The antibody Fv considered here covers a surface of MutT, a NUDIX-family 8-oxo-dGTP pyrophosphatase from Microbacteriaceae, where loops and strands meet helical segments. The patch offers acidic and basic side chains, exposed backbone groups and a little nonpolar surface.

Target sequence: MTAVVQVDDRFLVARQRDSGLWSLVGGSIEPGEEPEAALLREVREELGVPVAVRGIVGAYGGAALETSYPNGDRVGYVTIAYRCEPASTDFALEPSELIETRWVTQADIAGLDRHRWIDDVLEDAVRTAP

Starting design: VH: QVQLVQSGAEVKKPGASVKVSCKASGYDFMYNNIHWVRQAPGQGLEYMGWINMEGGLANYAQKFQGRVTMTRDTSISTVYMEVRRLRSDDTAVYYCATNDDVTYVWGQGTLVTVSS VL: DIVMTQSPSSLSASVGDRVTITCRASQNIRAYLHWYQHEPGKAPKLLIYASSTLAGGVTSRFSGSGSGTDFTLTISTLQPEDFATYYCLQNRYEPSTFGGGTKVDIK

In silico complex, binder last:
Amino acid sequence: MTAVVQVDDRFLVARQRDSGLWSLVGGSIEPGEEPEAALLREVREELGVPVAVRGIVGAYGGAALETSYPNGDRVGYVTIAYRCEPASTDFALEPSELIETRWVTQADIAGLDRHRWIDDVLEDAVRTAP
Amino acid sequence: QVQLVQSGAEVKKPGASVKVSCKASGYDFMYNNIHWVRQAPGQGLEYMGWINMEGGLANYAQKFQGRVTMTRDTSISTVYMEVRRLRSDDTAVYYCATNDDVTYVWGQGTLVTVSS
Amino acid sequence: DIVMTQSPSSLSASVGDRVTITCRASQNIRAYLHWYQHEPGKAPKLLIYASSTLAGGVTSRFSGSGSGTDFTLTISTLQPEDFATYYCLQNRYEPSTFGGGTKVDIK
């Protein structure tokens, strides 16, 4: 699940510790967990604040979300991106997962060292803005 | 202030290997990936790939897969880029770079000359 | 890999001229196209990012336009210090790829 955390025309991006790349906050669904509940749990774990879900931005997968593991396995991930409004911007980051956060316009992400799949998510978020 | 200092120029024969170092200072080395770009004489800039610091994972442009190895030594804030089985067309200035914002901070470049 | 085709490969112009350099991507890269200036003996310098956004500290004589596959860098009034080679770079798809470069010589 993927959180598009937005205030005005700015989106929250976070630099992931394991890759050094900028991305969107999110994580996997646990067994028996509803998609929205998984999103809310992941956002709370990583940012330390609750968010209000405002809708779905889209669903994403394909080559941009393929991962190869050292054992030779290739995994294709699918994620649902939710539009979120944060209850507070005073975040308490999970330091084992995130290095830092930044508020960016969609255009500004082009200059970031980032997971390239988030480009589509943020472009869609701008296109579908209420 | 972010700074990248590269090792000095090298002259190599075809078939040899070269290992260029890139030492970072002015920031927490573990925060930013290091990218490598080269320029052969009279040619354009050519992107080679990047290495992350936390796990040492490298991503290579297809042209360089199998001949280039990127490593890091976190104890001395240094990245290494090695080109094996050198050919005369590997003669180039090699740059390391790190992203400090929307722009990269670049090393000074390292000339590698491959001649028989 | 995304092929970036830059034209012209070189040009000569006089101080004060308007110079236009083009870059074409082999597939749609939206606005994920950046322009660099490279002077011999120096590291590359970012001029424009995201197709049209001027990088900090860069003179407004430089401007960029385009999206999709066709992009343009314009130098409105060429100055002696603009002698350099100009490169486009796409970073929409891995690996990032440079164009072949445009060498600008000043008469």

All structures and binding effects described here are computed, and none has been measured. Numbering runs sequentially along each chain, without an antibody numbering scheme. Each mutant is made from, and compared with, the best design so far, called the reference.

The first mutant has serine in place of heavy-chain Asn52 and asparagine in place of heavy-chain Gly55. Predicted affinity increases. Asn52 hydrogen-bonds to the backbone of target Asp18, while Gly55 makes no lasting contact. In the mutant, Asn55 takes over that bond and Ser52 bonds to the backbone of target Ser19. Short polar side chains thus engage more of the loop, which plausibly explains the gain. This mutant becomes the reference.

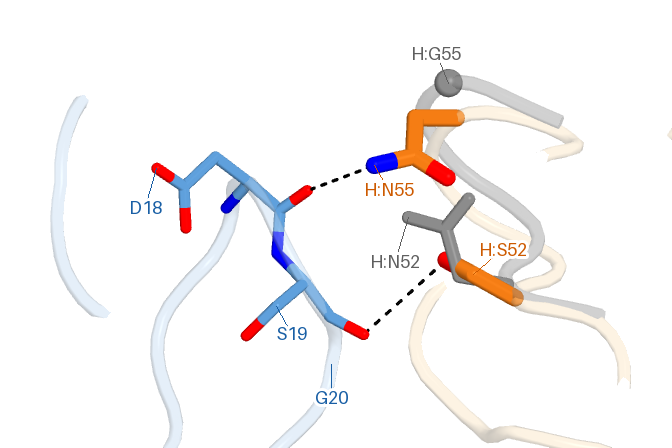
Heavy-chain Ser52 and Asn55 (orange) replace asparagine and glycine (gray) beside target Asp18, Ser19 and Gly20 (blue). Here and below, any dashes link polar atoms that lie close in one sampled model; only those that persist from model to model count as bonds in the text.

Phenylalanine in place of light-chain His34, with serine in place of light-chain Arg92, is predicted to impair binding. Phenylalanine still lies against target Ala110 but cannot reproduce the histidine's hydrogen bond to its backbone. Serine gives up the arginine's salt bridges to target Asp119 and Asp120. Either polar loss could be responsible.

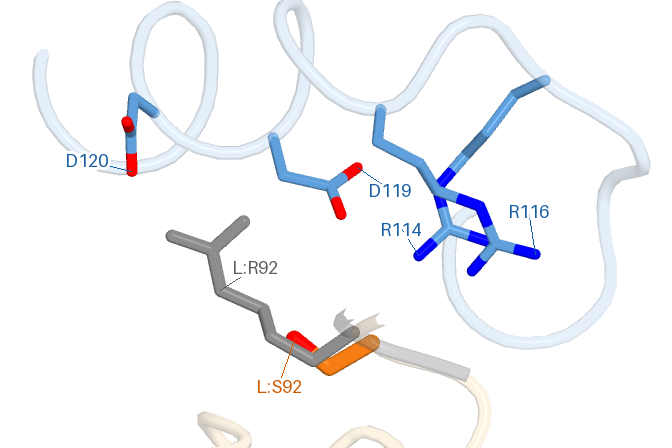
Light-chain Ser92 replaces arginine near target Arg114, Arg116, Asp119 and Asp120.

With aspartate in place of light-chain Asn91 and asparagine in place of light-chain Arg92, predicted affinity decreases sharply. In the reference, Asn91 hydrogen-bonds to the backbone of target Ala110 and, through its own backbone, to target Arg114 and Arg116. The mutant cannot be placed reliably, so its contacts are unknown. Adding a negative charge while removing the partner of target Asp119 and Asp120 may be unfavorable.

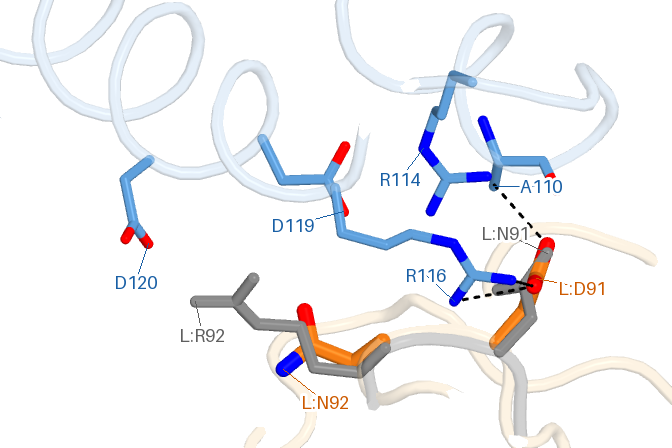
Light-chain Asp91 and Asn92 replace asparagine and arginine, shown with target Ala110, Arg114, Arg116, Asp119 and Asp120.

Proline in place of light-chain Tyr49, with tyrosine in place of light-chain Asn91, is predicted to impair binding severely. Again no dependable binding geometry emerges. Proline cannot supply the hydrogen bond from Tyr49 to target Asp108 and may distort the framework, while a ring at position 91 may crowd the site beside target Ala110.

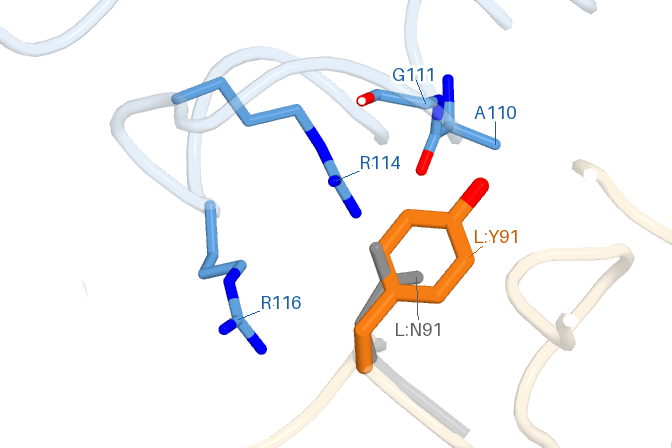
Light-chain Tyr91 replaces asparagine, overlaid on the reference pose near target Ala110, Gly111, Arg114 and Arg116.

The next mutant carries leucine in place of heavy-chain Asn33 and alanine in place of heavy-chain Glu54, and its predicted affinity increases. Position 33 trades a hydrogen bond to the backbone of target Ser19 for packing against target Leu21 and Asp113. Ala54 rests on target Ser19, whereas the glutamate lies against target Arg17 and Asp18. The gain may come from nonpolar contact between the leucines, from removing an acid beside an aspartate, or both. Both replacements are carried forward.

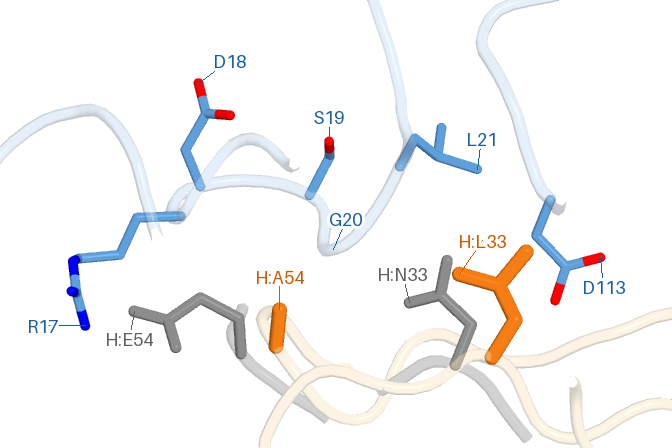
Heavy-chain Leu33 and Ala54 replace asparagine and glutamate near target Arg17 through Leu21 and Asp113.

Isoleucine in place of heavy-chain Leu33, with leucine in place of heavy-chain Ala54, greatly decreases predicted affinity. Isoleucine keeps the same target partners, and Leu54 spreads across target Arg17, Asp18 and Ser19. Elsewhere, however, heavy-chain Asn32 loses its hydrogen bond to target Arg15, and heavy-chain Tyr31 its packing against target Arg17. Added bulk or altered branching may displace these neighbors.

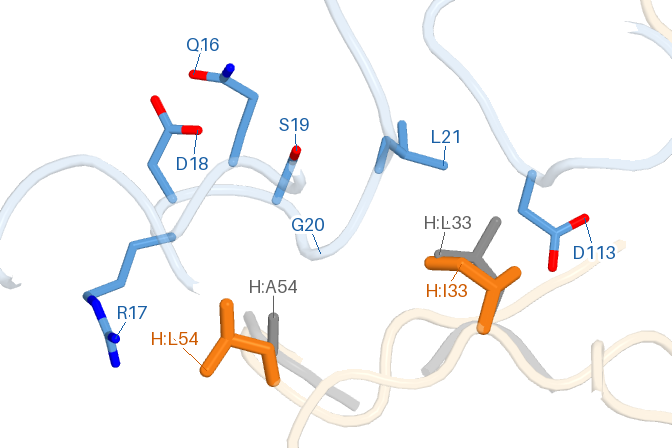
Heavy-chain Ile33 and Leu54 replace leucine and alanine near target Gln16 through Leu21 and Asp113.

A mutant with leucine in place of heavy-chain Val102 and glutamine in place of light-chain Asn91 shows decreased predicted affinity. Packing at position 102 shifts from target Asp108 to Gly111 and Leu112. Gln91 retains the bonds made by its backbone but loses the bond to target Ala110, suggesting that the longer side chain misplaces the amide. Heavy-chain His35 also stops packing against target Asp113, so the cost may be shared between the chains.

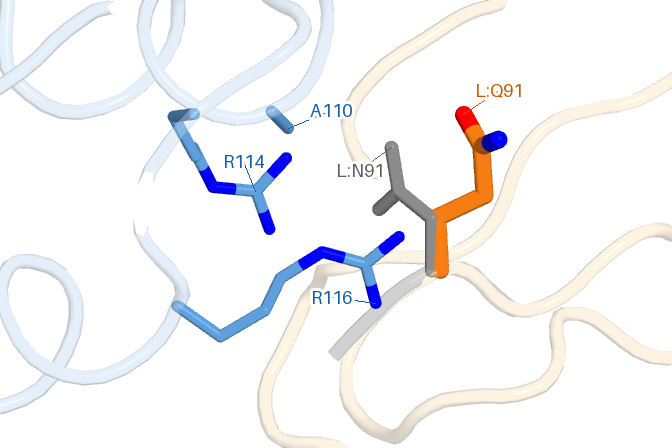
Light-chain Gln91 replaces asparagine beside target Ala110, Arg114 and Arg116.

Glutamate in place of heavy-chain Ala54, with glycine in place of light-chain Arg30, is predicted to impair binding. The restored glutamate only grazes target Arg17 through Ser19, giving up alanine's packing, and glycine removes a salt bridge to target Glu123. This pair alone cannot distinguish the two costs.

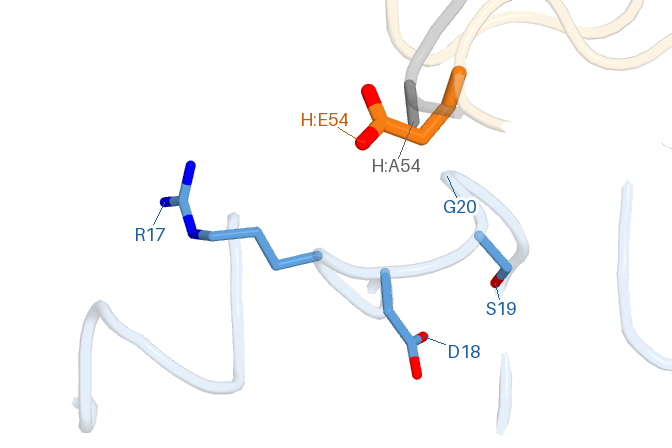
Heavy-chain Glu54 replaces alanine beside target Arg17 through Gly20.

With tyrosine in place of both heavy-chain Asn99 and light-chain Asn91, predicted affinity decreases steeply. Asn99 ordinarily hydrogen-bonds to the backbone of target Gly111 and Asp113, so both asparagines grip the same stretch of main chain. Rings may be too bulky there, although the modelled complex is too uncertain to show this. Because Tyr91 also appears in an earlier large loss, Tyr99 cannot be blamed separately.

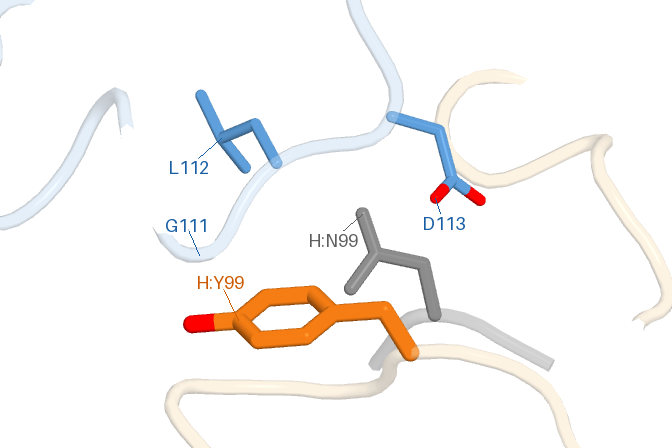
Heavy-chain Tyr99 replaces asparagine, overlaid on the reference pose near target Gly111, Leu112 and Asp113.

Threonine in place of heavy-chain Ser52 and valine in place of heavy-chain Asn55 are together predicted to impair binding greatly. Thr52 merely brushes target Ser19, and Val55 touches target Asp18 with no polar group to offer. The hydrogen bonds from these positions to the loop backbone disappear. Threonine retains a hydroxyl, but its extra methyl group may prevent the approach that serine achieves.

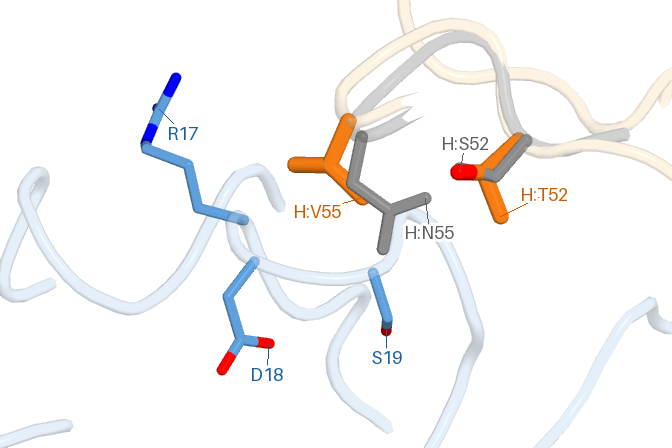
Heavy-chain Thr52 and Val55 replace serine and asparagine beside target Arg17, Asp18 and Ser19.

Phenylalanine in place of light-chain Ala31, with aspartate in place of light-chain Ser96, is predicted to improve binding. Where alanine makes no persistent contact, the ring reaches target Gln106 and Ala110. At position 96, a hydrogen bond to target Arg116 becomes a salt bridge. Added packing and charge pairing may both contribute, apparently outweighing the loss of heavy-chain Asn99's contacts with target Leu112 and the Asp113 backbone. This mutant becomes the reference.

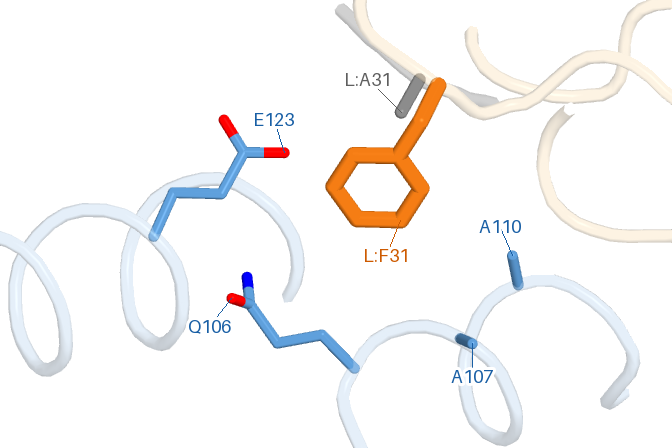
Light-chain Phe31 replaces alanine near target Gln106, Ala107, Ala110 and Glu123.

With tyrosine in place of heavy-chain Leu33 and serine in place of light-chain Thr53, predicted affinity decreases. Tyrosine still meets target Leu21 but no longer packs against target Asp113, while serine loses only a glancing contact with target Ala107. A poorer fit of the ring at position 33 seems the likelier cause.

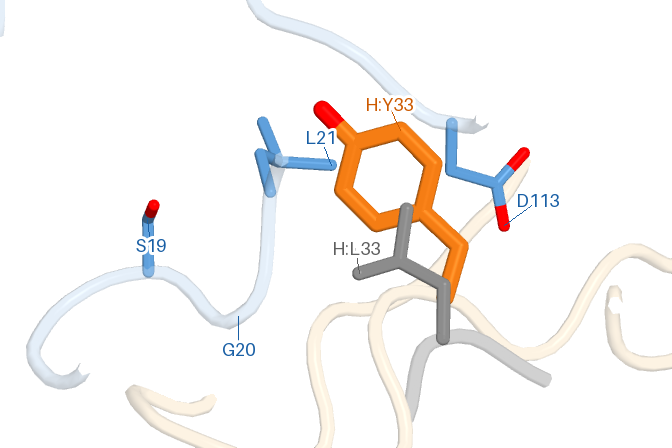
Heavy-chain Tyr33 replaces leucine near target Ser19, Gly20, Leu21 and Asp113.

Phenylalanine in place of both heavy-chain Leu57 and heavy-chain Tyr104 leaves predicted affinity essentially unchanged. Either side chain at position 57 only skims target Ser68. Removing the hydroxyl at position 104 costs a hydrogen bond to target Asp113, which appears dispensable in this setting. The reference is retained.

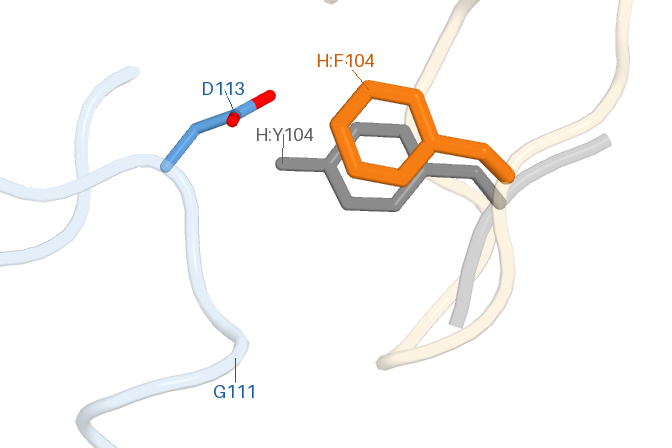
Heavy-chain Phe104 replaces tyrosine near target Gly111 and Asp113.

With lysine in place of both heavy-chain Asn99 and light-chain Thr53, predicted affinity holds about steady. Lys99 preserves the hydrogen bond to the backbone of target Gly111 and the packing against Asp113, so a flexible donor can apparently stand in for the amide. Lys53 approaches target Ala107 and Asp108 without forming a salt bridge. Neither replacement is kept.

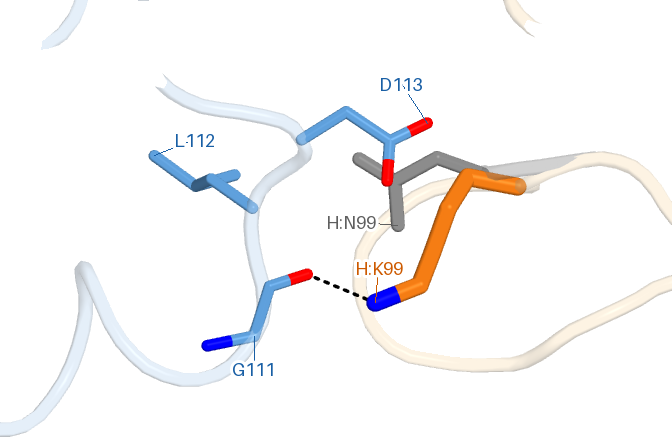
Heavy-chain Lys99 replaces asparagine beside target Gly111, Leu112 and Asp113.

Lysine in place of heavy-chain Asn99, now with phenylalanine in place of heavy-chain Val102, is predicted to make little difference to binding. Lys99 adds a salt bridge to target Asp113, and Phe102 extends its packing from target Asp108 to Gly111 and Leu112. Heavy-chain Tyr104 meanwhile loses its bond to Asp113. The contacts do not clearly explain the lack of gain, and the reference stands.

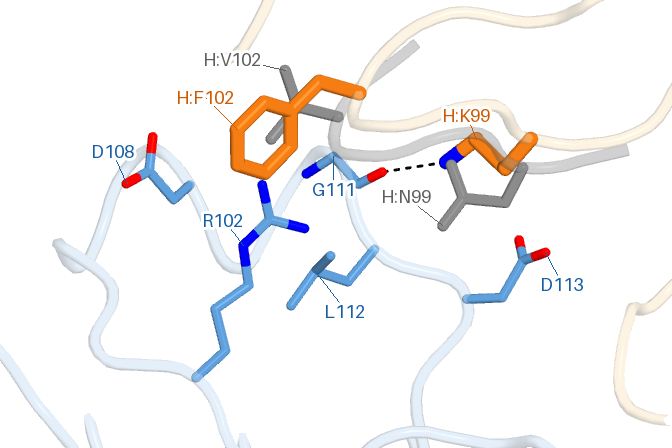
Heavy-chain Lys99 and Phe102 replace asparagine and valine near target Arg102, Asp108 and Gly111 through Asp113.

Serine in place of light-chain Arg30, with leucine in place of light-chain Phe31, leaves predicted affinity about the same. The salt bridge to target Glu123 disappears, and Leu31 contacts target Gln106 but not Ala110, while light-chain Arg92 gains packing against target Asp119. Arg30 therefore seems replaceable, which suggests that the earlier loss with Gly30 reflects glycine itself or the accompanying heavy-chain Glu54. The reference is unchanged.

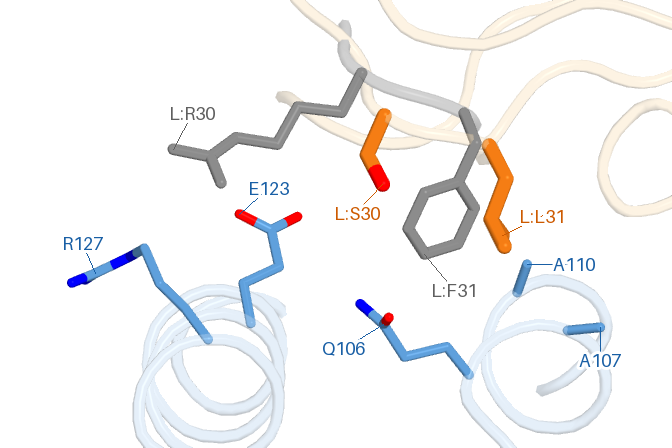
Light-chain Ser30 and Leu31 replace arginine and phenylalanine near target Gln106, Ala110 and Glu123.

The best design overall thus carries heavy-chain Leu33, Ser52, Ala54 and Asn55 with light-chain Phe31 and Asp96. Its predicted affinity is far higher than that of the starting design, and its interface is modelled with confidence.

Final design: VH: QVQLVQSGAEVKKPGASVKVSCKASGYDFMYNLIHWVRQAPGQGLEYMGWISMANGLANYAQKFQGRVTMTRDTSISTVYMEVRRLRSDDTAVYYCATNDDVTYVWGQGTLVTVSS VL: DIVMTQSPSSLSASVGDRVTITCRASQNIRFYLHWYQHEPGKAPKLLIYASSTLAGGVTSRFSGSGSGTDFTLTISTLQPEDFATYYCLQNRYEPDTFGGGTKVDIK

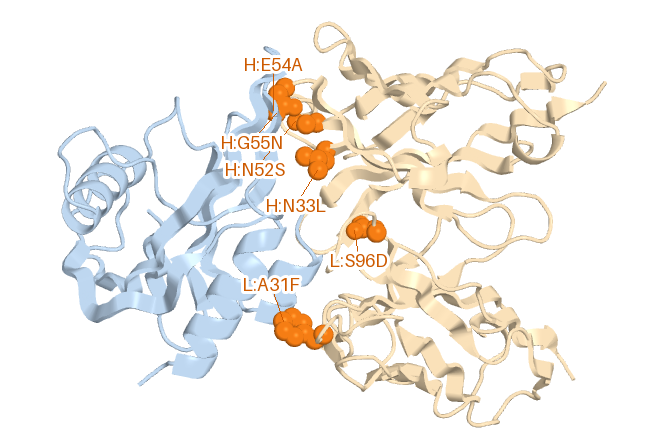
The final complex shows the target in pale blue and the binder in pale orange, with side chains that differ from the start as orange spheres.

Because the replacements come in pairs, preferences at single positions remain inferences. The predictions chiefly favor compact polar side chains that bond to the target's backbone: heavy-chain Ser52 and Asn55 at target Ser19 and Asp18, and light-chain His34 and Asn91 at target Ala110. At heavy-chain position 99, either asparagine or lysine serves as a donor to target Gly111. They also favor matched charges, with light-chain Asp96 facing target Arg116 and light-chain Arg92 facing target Asp120. For packing, they prefer heavy-chain Leu33 against target Leu21, a small residue at heavy-chain position 54, and phenylalanine or perhaps leucine at light-chain position 31 against target Gln106.

Light-chain position 30 and heavy-chain positions 57 and 104 appear more forgiving. The predictions argue against replacing light-chain Asn91, placing branched residues such as threonine and valine at heavy-chain positions 52 and 55, enlarging heavy-chain Ala54, or exchanging heavy-chain Leu33 for an aromatic ring.